Side-chain changes in a nanobody against an Aureobasidium DUF967 domain protein

The target is a DUF967 domain protein from Aureobasidium.

Target sequence: MTDSTYPLTNPPTDLSAISQIDTSILFPTFTVPDAWELGCLLRSRLSTFPSPTVISITLANGTPLFYTAVHPGITPDNSHWVARKSATVLRFGTSTWYMHNKFQGDEKAFAEKYCLQEKAKEYAIHGGGFPVRVKGVEGVVAVIVVSGLKQQQDHQIIVQTCRDFLDGVGEGDEKRKED

Starting nanobody sequence: EVQLLESGGGEVQPGGSLRLSCAASGFTFYIYAMSWYRQAPGKQREWVSTIFVGGLTYYAESVKGRFTISRDNAKNTLYLQMSSLRAEDTAVYYCAALRGVSPSGARSGSGTPRYWGQGTLVTVKP

In silico complex, binder last:
């Protein structure tokens, strides 16, 4: 049995670099089987970390496709974080890691910029919220949330897992690559 | 050291059955989608079947209904149960661990193998 933690690289903090990576993650389709297998892949990778985490994949209309806890120790506070990260992704169309770095973690500046006032508590600019976009569709189709690691890790596990998930999509991938 | 070791190949008469096994070591087996591929003499390697981390399975049309892929994560083992074997099933069969693949792409044989096994020969005699 291998007990190695799934390897994560550090995400960039430069906005242009973050945006370039985030927009490169484009799904050709996003179906119930896709959400199930993506969620299961996230869960299997997160299980190699000791920290309790949650995974949520919801359609933009709020329909849940996947929700699970990973490891004991999850509390209702985790679902609160899921809701806040989701709200940010749905309203702004970007990853929460992008928004974090846009404001350098200053939640007051974020709230002032968008005139959120007391509604600021409904959002989060902590990494781990990520938009699902589908080829040919202008808007966010679904939201992936991971909550429970350090915020850069919550973000990065989504990015790496989605890239792996998509890397094998398309019959001609090897024919199109230059070796 | 990563290893994928196939076994269970051999000679069989048409209509017969074989069960292939692939023993995995040196990596975290349960976080990988796993596939079988095959390569007949003089032909390109072709996708046979994939089993996902979440349990979904997909098969090439040529084997659907005759082959069953399964896995045992506790034993780090991938299986391929082959039945109703035909002469065209003669090939070297390879186990592969995939970097990733989506269910939406699986029916076209999508997937980028990260690790390959050595192969096991299946011969269906005339």
């Amino acid at each position: 049995m291998t007990d190695s933690t799934y390897p994560l690289t550090n995400p960039p903090t430069d906005l242009s670099a973050i945006s370039q990576i985030d927009t490169s993650i484009l799904f050709p389709t996003f179906t119930v089987p896709d959400a199930w297998e993506l969620g299961c892949l996230l869960r299997s990778r997160l299980s190699t970390f000791p920290s309790p985490t949650v995974i949520s994949i919801t359609l933009a209309n709020g329909t849940p496709l996947f929700y699970t806890a990973v490891h004991p120790g999850i509390t209702p506070d985790n679902s609160h974080w899921v809701a806040r990260k989701s709200a940010t992704v749905l309203r702004f169309g970007t990853s929460t890691w992008y928004m974090h770095n846009k404001f350098q973690g200053d939640e007051k500046a974020f709230a002032e910029k968008y005139c959120l006032q007391e509604k600021a508590k409904e959002y989060a600019i902590h990494g781990g919220g990520f938009p699902v976009r589908v080829k040919g569709v202008e808007g966010v189709v679904a939201v992936i949330v991971v909550s429970g690691l350090k915020q850069q890790q919550d973000h990065q596990i989504i990015v790496q897992t989605c890239r792996d998930f998509l890397d094998g999509v398309g019959e001609g991938d090897e024919k199109r690559k230059e070796d | 050291e990563v290893q994928l070791l196939e076994s269970g190949g051999g000679e069989v008469q048409p209509g017969g059955s074989l069960r292939l096994s692939c023993a995995a070591s040196g990596f975290t087996f349960y976080i990988y989608a796993m596939s079988w591929y095959r390569q007949a003499p003089g032909k390109q390697r072709e996708w046979v079947s994939t089993i996902f981390v979440g349990g979904l399975t997909y098969y090439a049309e040529s084997v659907k209904g005759r082959f069953t892929i399964s896995r045992d994560n506790a034993k780090n083992t991938l299986y391929l149960q082959m039945s109703s074997l035909r002469a065209e099933d003669t090939a070297v069969y390879y186990c592969a661990a995939l970097r990733g693949v989506s269910p939406s792409g699986a029916r076209s044989g999508s997937g980028t193998p990260r690790y390959w096994g050595q192969g096991t020969l299946v011969t269906v005699k005339p």

All structures and binding outcomes here rest on computed predictions, not measurements.

The first candidate puts valine in place of the binder's Ile31 (CDR1) and aspartate in place of Ser102 (CDR3). Ile31 rests against target Ser44, while Ser102 contacts target Phe165 and shares a backbone hydrogen bond with it. Bearing both changes, the binder is predicted to bind far less strongly than the starting design, which remains the current lead. No reliable bound arrangement emerges, and the two effects cannot be separated.

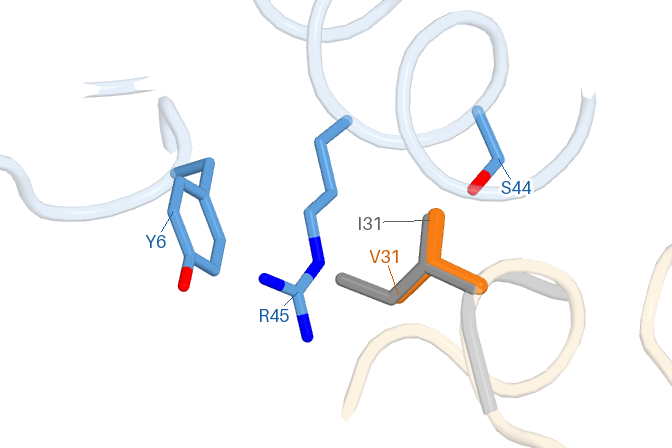
Valine (orange) in place of Ile31 (gray), overlaid on the earlier pose, with target Tyr6, Ser44 and Arg45 in blue. Only one of the repeated predictions is pictured each time, with dashes for its possible hydrogen bonds; only those that persist from model to model count as bonds in the text.

Histidine in place of Pro103 alters a CDR3 residue nestled among target Pro33, Asp34, Glu37 and Phe165. This candidate is predicted to underperform the current lead. Its placement on the target is uncertain, but a compact, rigid proline plausibly suits this space between helical residues better than a larger polar ring.

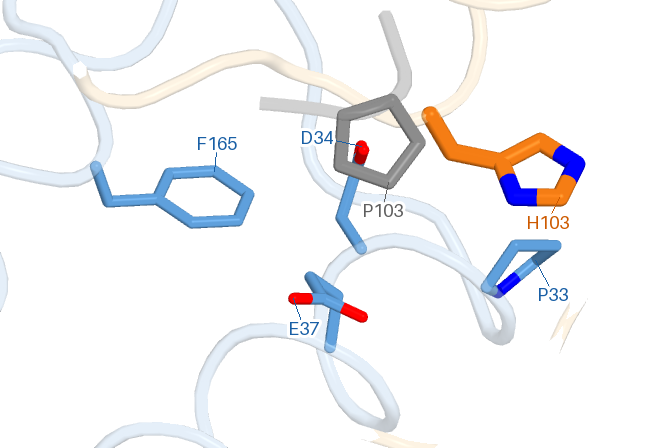
Histidine in place of Pro103, with target Pro33, Asp34, Glu37 and Phe165.

The next candidate has threonine in place of Gly54 (CDR2) and lysine in place of Ser104 (CDR3). The Gly54 backbone hydrogen-bonds to target Trp36 and Glu37, and Ser104 to target Thr29 and Asp34. Introduced into the current lead, the pair produces a large loss in predicted binding. The complex cannot be modelled with confidence. Either larger side chain could crowd a close polar contact.

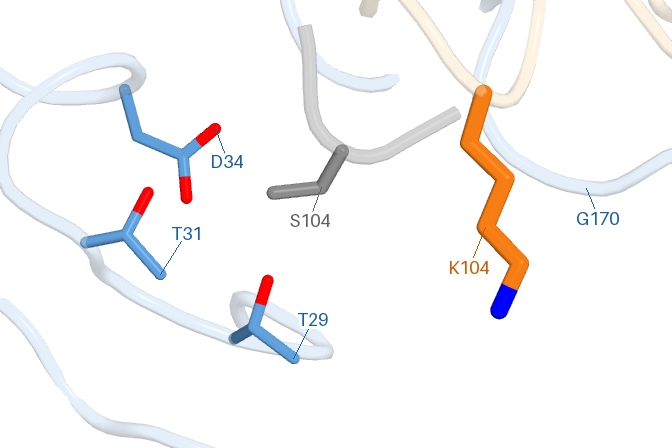
Lysine in place of Ser104, overlaid on the earlier pose, with target Thr29, Thr31 and Asp34.

Isoleucine in place of Thr28 (CDR1) is paired with serine in place of Gly54. Thr28 only grazes target Thr2, and Gly54 has its backbone bonds to target Trp36 and Glu37. Predicted binding moves upward, and this candidate becomes the current lead. Ile28 lies against target Ser4, while Ser54 contacts target Cys40 and bonds to Glu37 through both backbone and side chain. Binder Val53 gains a backbone bond to that glutamate as binder Leu56 releases it and target Pro33. A small hydroxyl is a good partner for a carboxylate, although either change may be responsible.

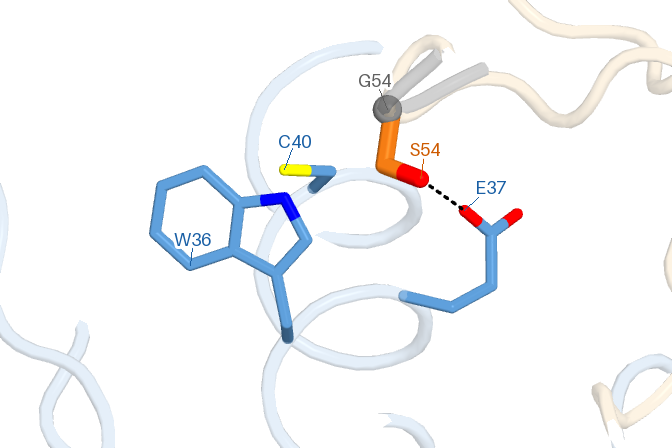
Serine in place of Gly54, with target Trp36, Glu37 and Cys40.

Another candidate carries phenylalanine in place of both Tyr58 (CDR2), which brushes target Pro33, and Ser102, the backbone partner of target Phe165. In this variant, predicted recognition of the target is poorer than in the current lead. Phe58 makes no lasting contact. Phe102 reaches target Phe27, Pro28, Asp34, Phe165, Leu166 and Val169 but lacks the backbone bond. That bond may be worth more than the added packing, though the change at 58 could also contribute.

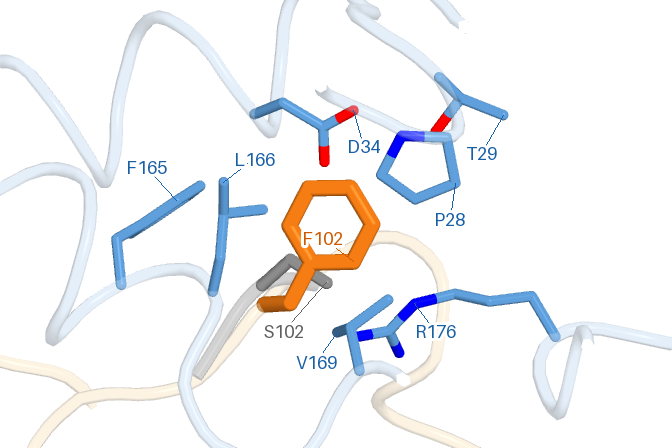
Phenylalanine in place of Ser102, with target Pro28, Asp34, Phe165, Leu166 and Val169.

Tyrosine in place of Gly100 changes a CDR3 residue in faint contact with target Leu41, Asp164, Phe165 and Asp167. With this change, the binder is expected to bind much less strongly than the current lead. No dependable pose results. Glycine's sparse contacts need not mean spare room, since the loop may lie too close to the target to accommodate a ring.

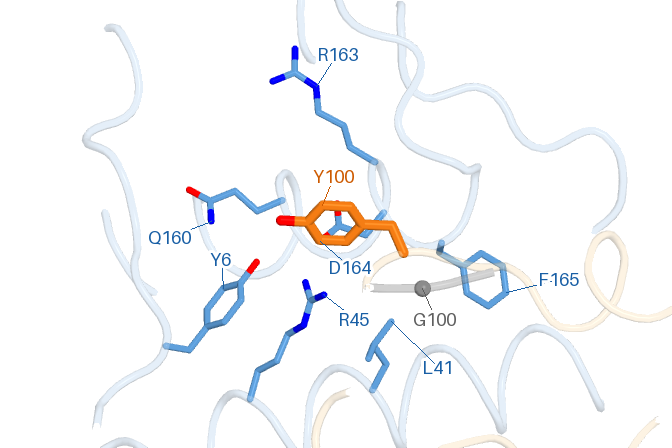
Tyrosine in place of Gly100, overlaid on the earlier pose, with target Leu41, Asp164 and Phe165.

Threonine in place of Ile31 alters a CDR1 side chain that now lies against target Ser44 and Arg45. The candidate outperforms the current lead in predicted binding and replaces it. Thr31 keeps both partners, while binder Ser104 gains a backbone bond to target Asp34 and binder Leu56 leaves target Trp36. Threonine is branched like isoleucine but smaller and polar, which probably suits these polar neighbours.

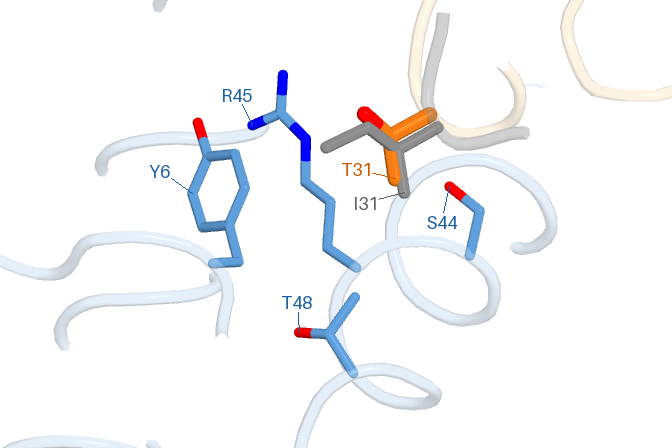
Threonine in place of Ile31, with target Tyr6, Ser44, Arg45 and Thr48.

Methionine in place of Tyr30 (CDR1) comes with lysine in place of Pro103. Tyr30 leans on target Ser44, and Pro103 on target Pro33, Asp34, Glu37 and Phe165. Added to the current lead, these changes cause a large loss in computed binding. No convincing complex forms. Losing proline is a plausible cause, given the histidine result, but the effect of methionine is not isolated.

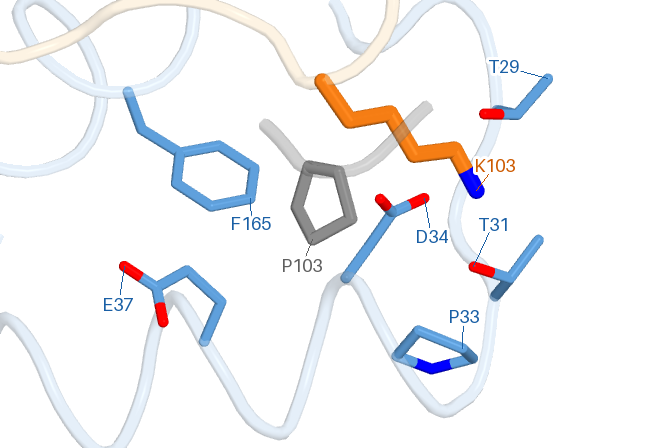
Lysine in place of Pro103, overlaid on the earlier pose, with target Pro33, Asp34, Glu37 and Phe165.

Serine in place of Gly100 adds a small side chain where the binder skims target Leu41, Asp164 and Phe165. Relative to the current lead, predicted binding moves sharply downward. Ser100 contacts target Asp164, and binder Arg99 gains a salt bridge to the same residue. These contacts do not explain the loss; the loop may need a backbone shape that glycine adopts most easily.

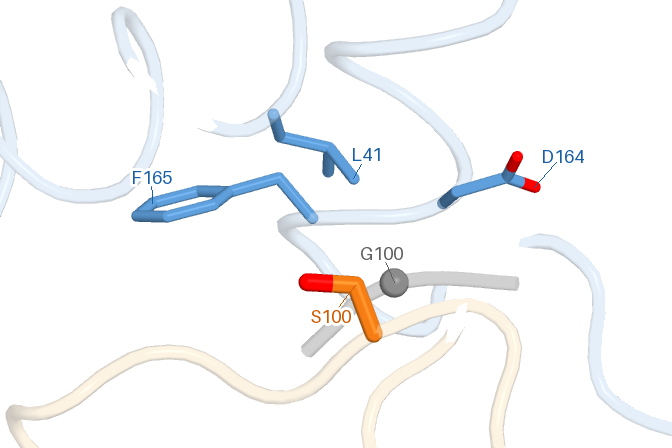
Serine in place of Gly100, with target Leu41, Asp164 and Phe165.

Leucine in place of Tyr30 exchanges the aromatic ring resting on target Ser44 for a smaller aliphatic group. In this variant, modelled recognition improves over the current lead, and the change is kept. Leu30 still meets Ser44, but the binder shifts: its Val53 reaches target Ser44 and its Leu56 reaches target Glu37. Binder Val53 and Ser54 lose their backbone bonds to that glutamate, and Ser54 also stops packing against it. The smaller residue may let the binder settle more comfortably on the helical surface.

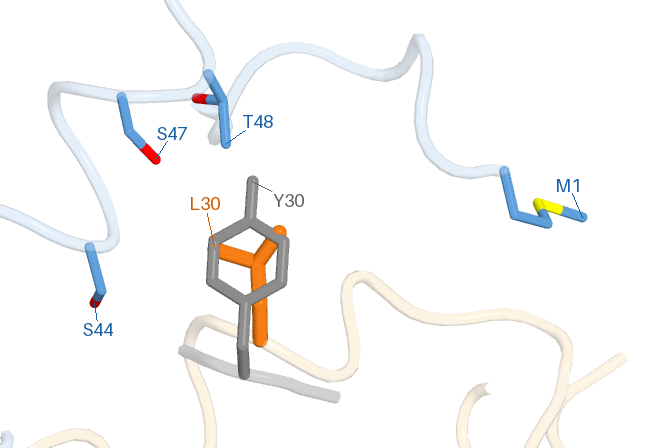
Leucine in place of Tyr30, with target Ser44, Ser47 and Thr48.

Tyrosine in place of Val53 enlarges a CDR2 residue seated against target Cys40, Leu41 and Ser44. Carrying this change, the binder is predicted to bind far less strongly than the current lead. Its position on the target is unresolved. Valine likely matches this small, largely nonpolar patch, where tyrosine would hold the surfaces apart.

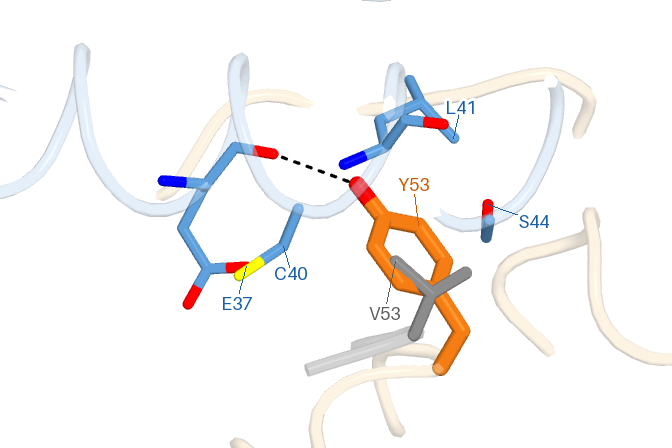
Tyrosine in place of Val53, with target Glu37, Cys40, Leu41 and Ser44.

Phenylalanine in place of Gly100 sets a nonpolar ring where the binder lightly touches target Leu41, Asp164, Phe165 and Asp167. The candidate is computed to underperform the current lead by a wide margin. It has no trustworthy pose. Together with tyrosine and serine, this suggests that the difficulty lies in having a side chain here, whatever its polarity.

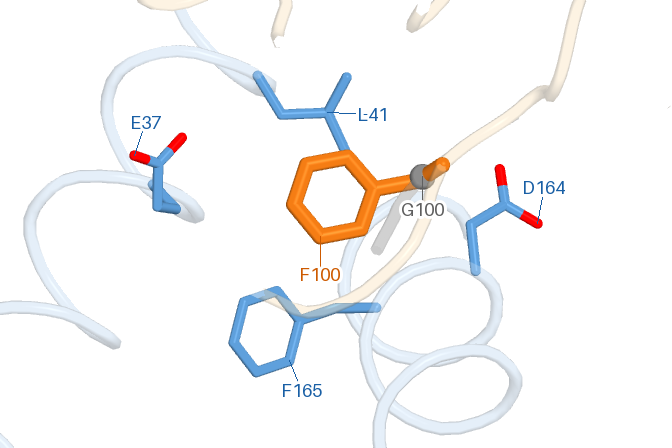
Phenylalanine in place of Gly100, with target Glu37, Leu41, Asp164 and Phe165.

Leucine in place of Ser102 changes only the CDR3 residue that contacts target Phe165 and pairs with its backbone. Introduced into the current lead, it produces a large predicted loss in binding. Leu102 touches target Pro28, Asp34, Phe165, Leu166 and Val169, but the backbone bond disappears, as it does with phenylalanine. Binder Val53 and Leu56 also part from target Ser44 and Glu37, respectively. Bulk here probably pushes the two backbones out of alignment.

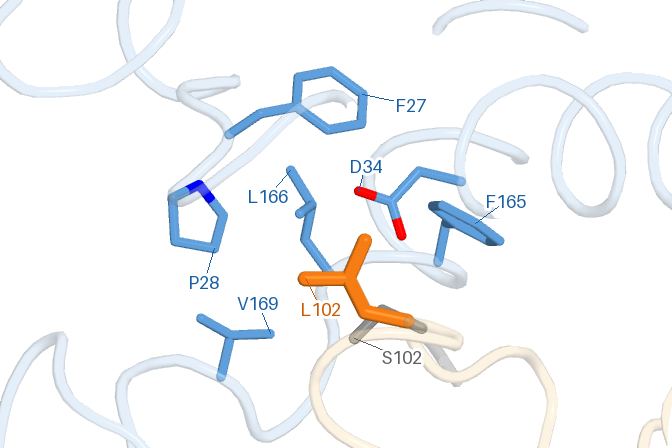
Leucine in place of Ser102, with target Pro28, Asp34, Phe165, Leu166 and Val169.

Isoleucine in place of Thr31 restores the starting residue where threonine meets target Ser44 and Arg45. Predicted binding falls steeply from that of the current lead. No bound arrangement can be assigned with confidence. The direction agrees with a preference for a small polar residue, and the size may reflect the intervening change at binder position 30.

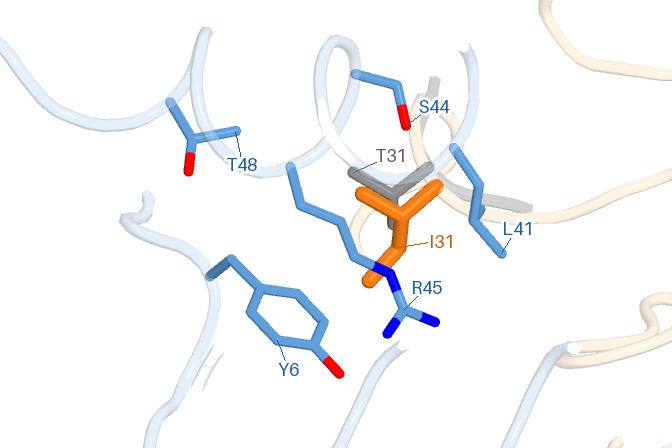
Isoleucine in place of Thr31, overlaid on the earlier pose, with target Ser44, Arg45 and Thr48.

Leucine in place of Phe52 trims a CDR2 side chain lying against target Glu37. In this variant, predicted recognition is better than in the current lead, and the change is carried forward. Leu52 keeps the contact, and binder Val53 and Ser54 regain their backbone bonds to Glu37. Meanwhile, Val53 leaves target Ser44 and binder Leu56 leaves the glutamate. Removing the ring may let the carboxylate approach the CDR2 backbone.

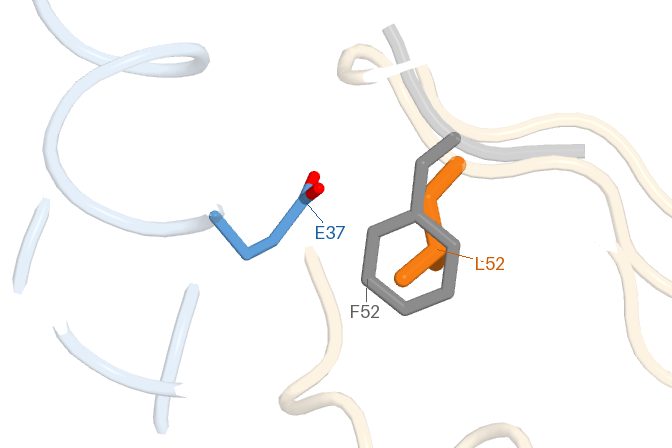
Leucine in place of Phe52, with target Glu37.

Phenylalanine in place of Gly100 is then tested with Leu52 present, where the glycine still grazes target Leu41, Asp164, Phe165 and Asp167. Bearing this change, the binder is expected to bind far less strongly than the current lead. Phe100 presses against target Glu37, Leu41, Asp164 and Phe165, but the pose shifts. Binder Ile28 loses target Thr48, and binder Val53 and Ser54 lose their backbone bonds to target Glu37. The ring appears to gain its contacts by displacing the other loops.

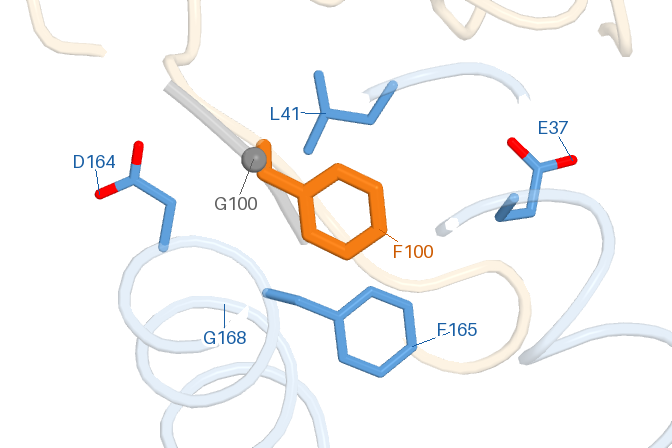
Phenylalanine in place of Gly100, with target Glu37, Leu41, Asp164, Phe165 and Gly168.

The best design overall carries Ile28, Leu30, Thr31, Leu52 and Ser54. Its predicted binding is far better than that of the starting design, and its interface is modelled with confidence.

Final sequence: EVQLLESGGGEVQPGGSLRLSCAASGFIFLTYAMSWYRQAPGKQREWVSTILVSGLTYYAESVKGRFTISRDNAKNTLYLQMSSLRAEDTAVYYCAALRGVSPSGARSGSGTPRYWGQGTLVTVKP

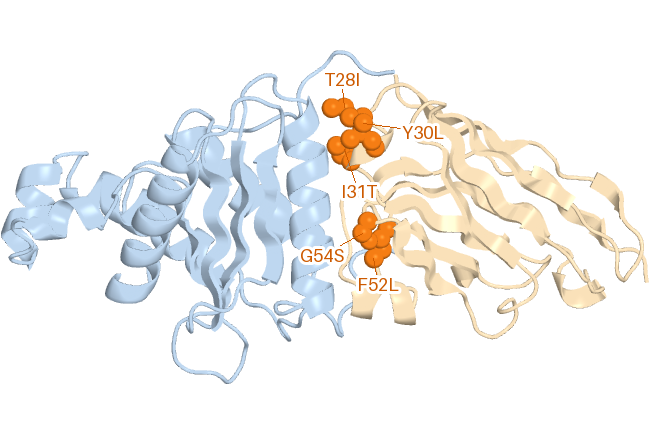
The final complex, with the target pale blue, the binder pale orange and side chains that differ from the start as orange spheres.

Against this target, the predictions favor modest side chains that let backbones approach closely. In CDR1, they favor leucine at 30 against target Ser44 and polar threonine at 31 against target Ser44 and Arg45. In CDR2, they favor leucine at 52, compact valine at 53 and serine at 54, which together hold target Glu37 through packing and hydrogen bonds and cover target Cys40 and Leu41. Binder Ile28 contacts target Ser4 and Thr48, although it and Ser54 are supported only as a pair.

In CDR3, the predictions favor glycine at 100, a small serine at 102 paired with the backbone of target Phe165, and proline at 103 among target Pro33, Asp34, Glu37 and Phe165. Binder Arg99 engages target Arg45 and Asp164, and binder Thr112 bonds to target Asp167, but neither is varied. The changes to avoid, by these predictions, are a side chain at 100, bulk at 53 or 102, isoleucine at 31 and loss of proline at 103, even when the replacement touches more of the target.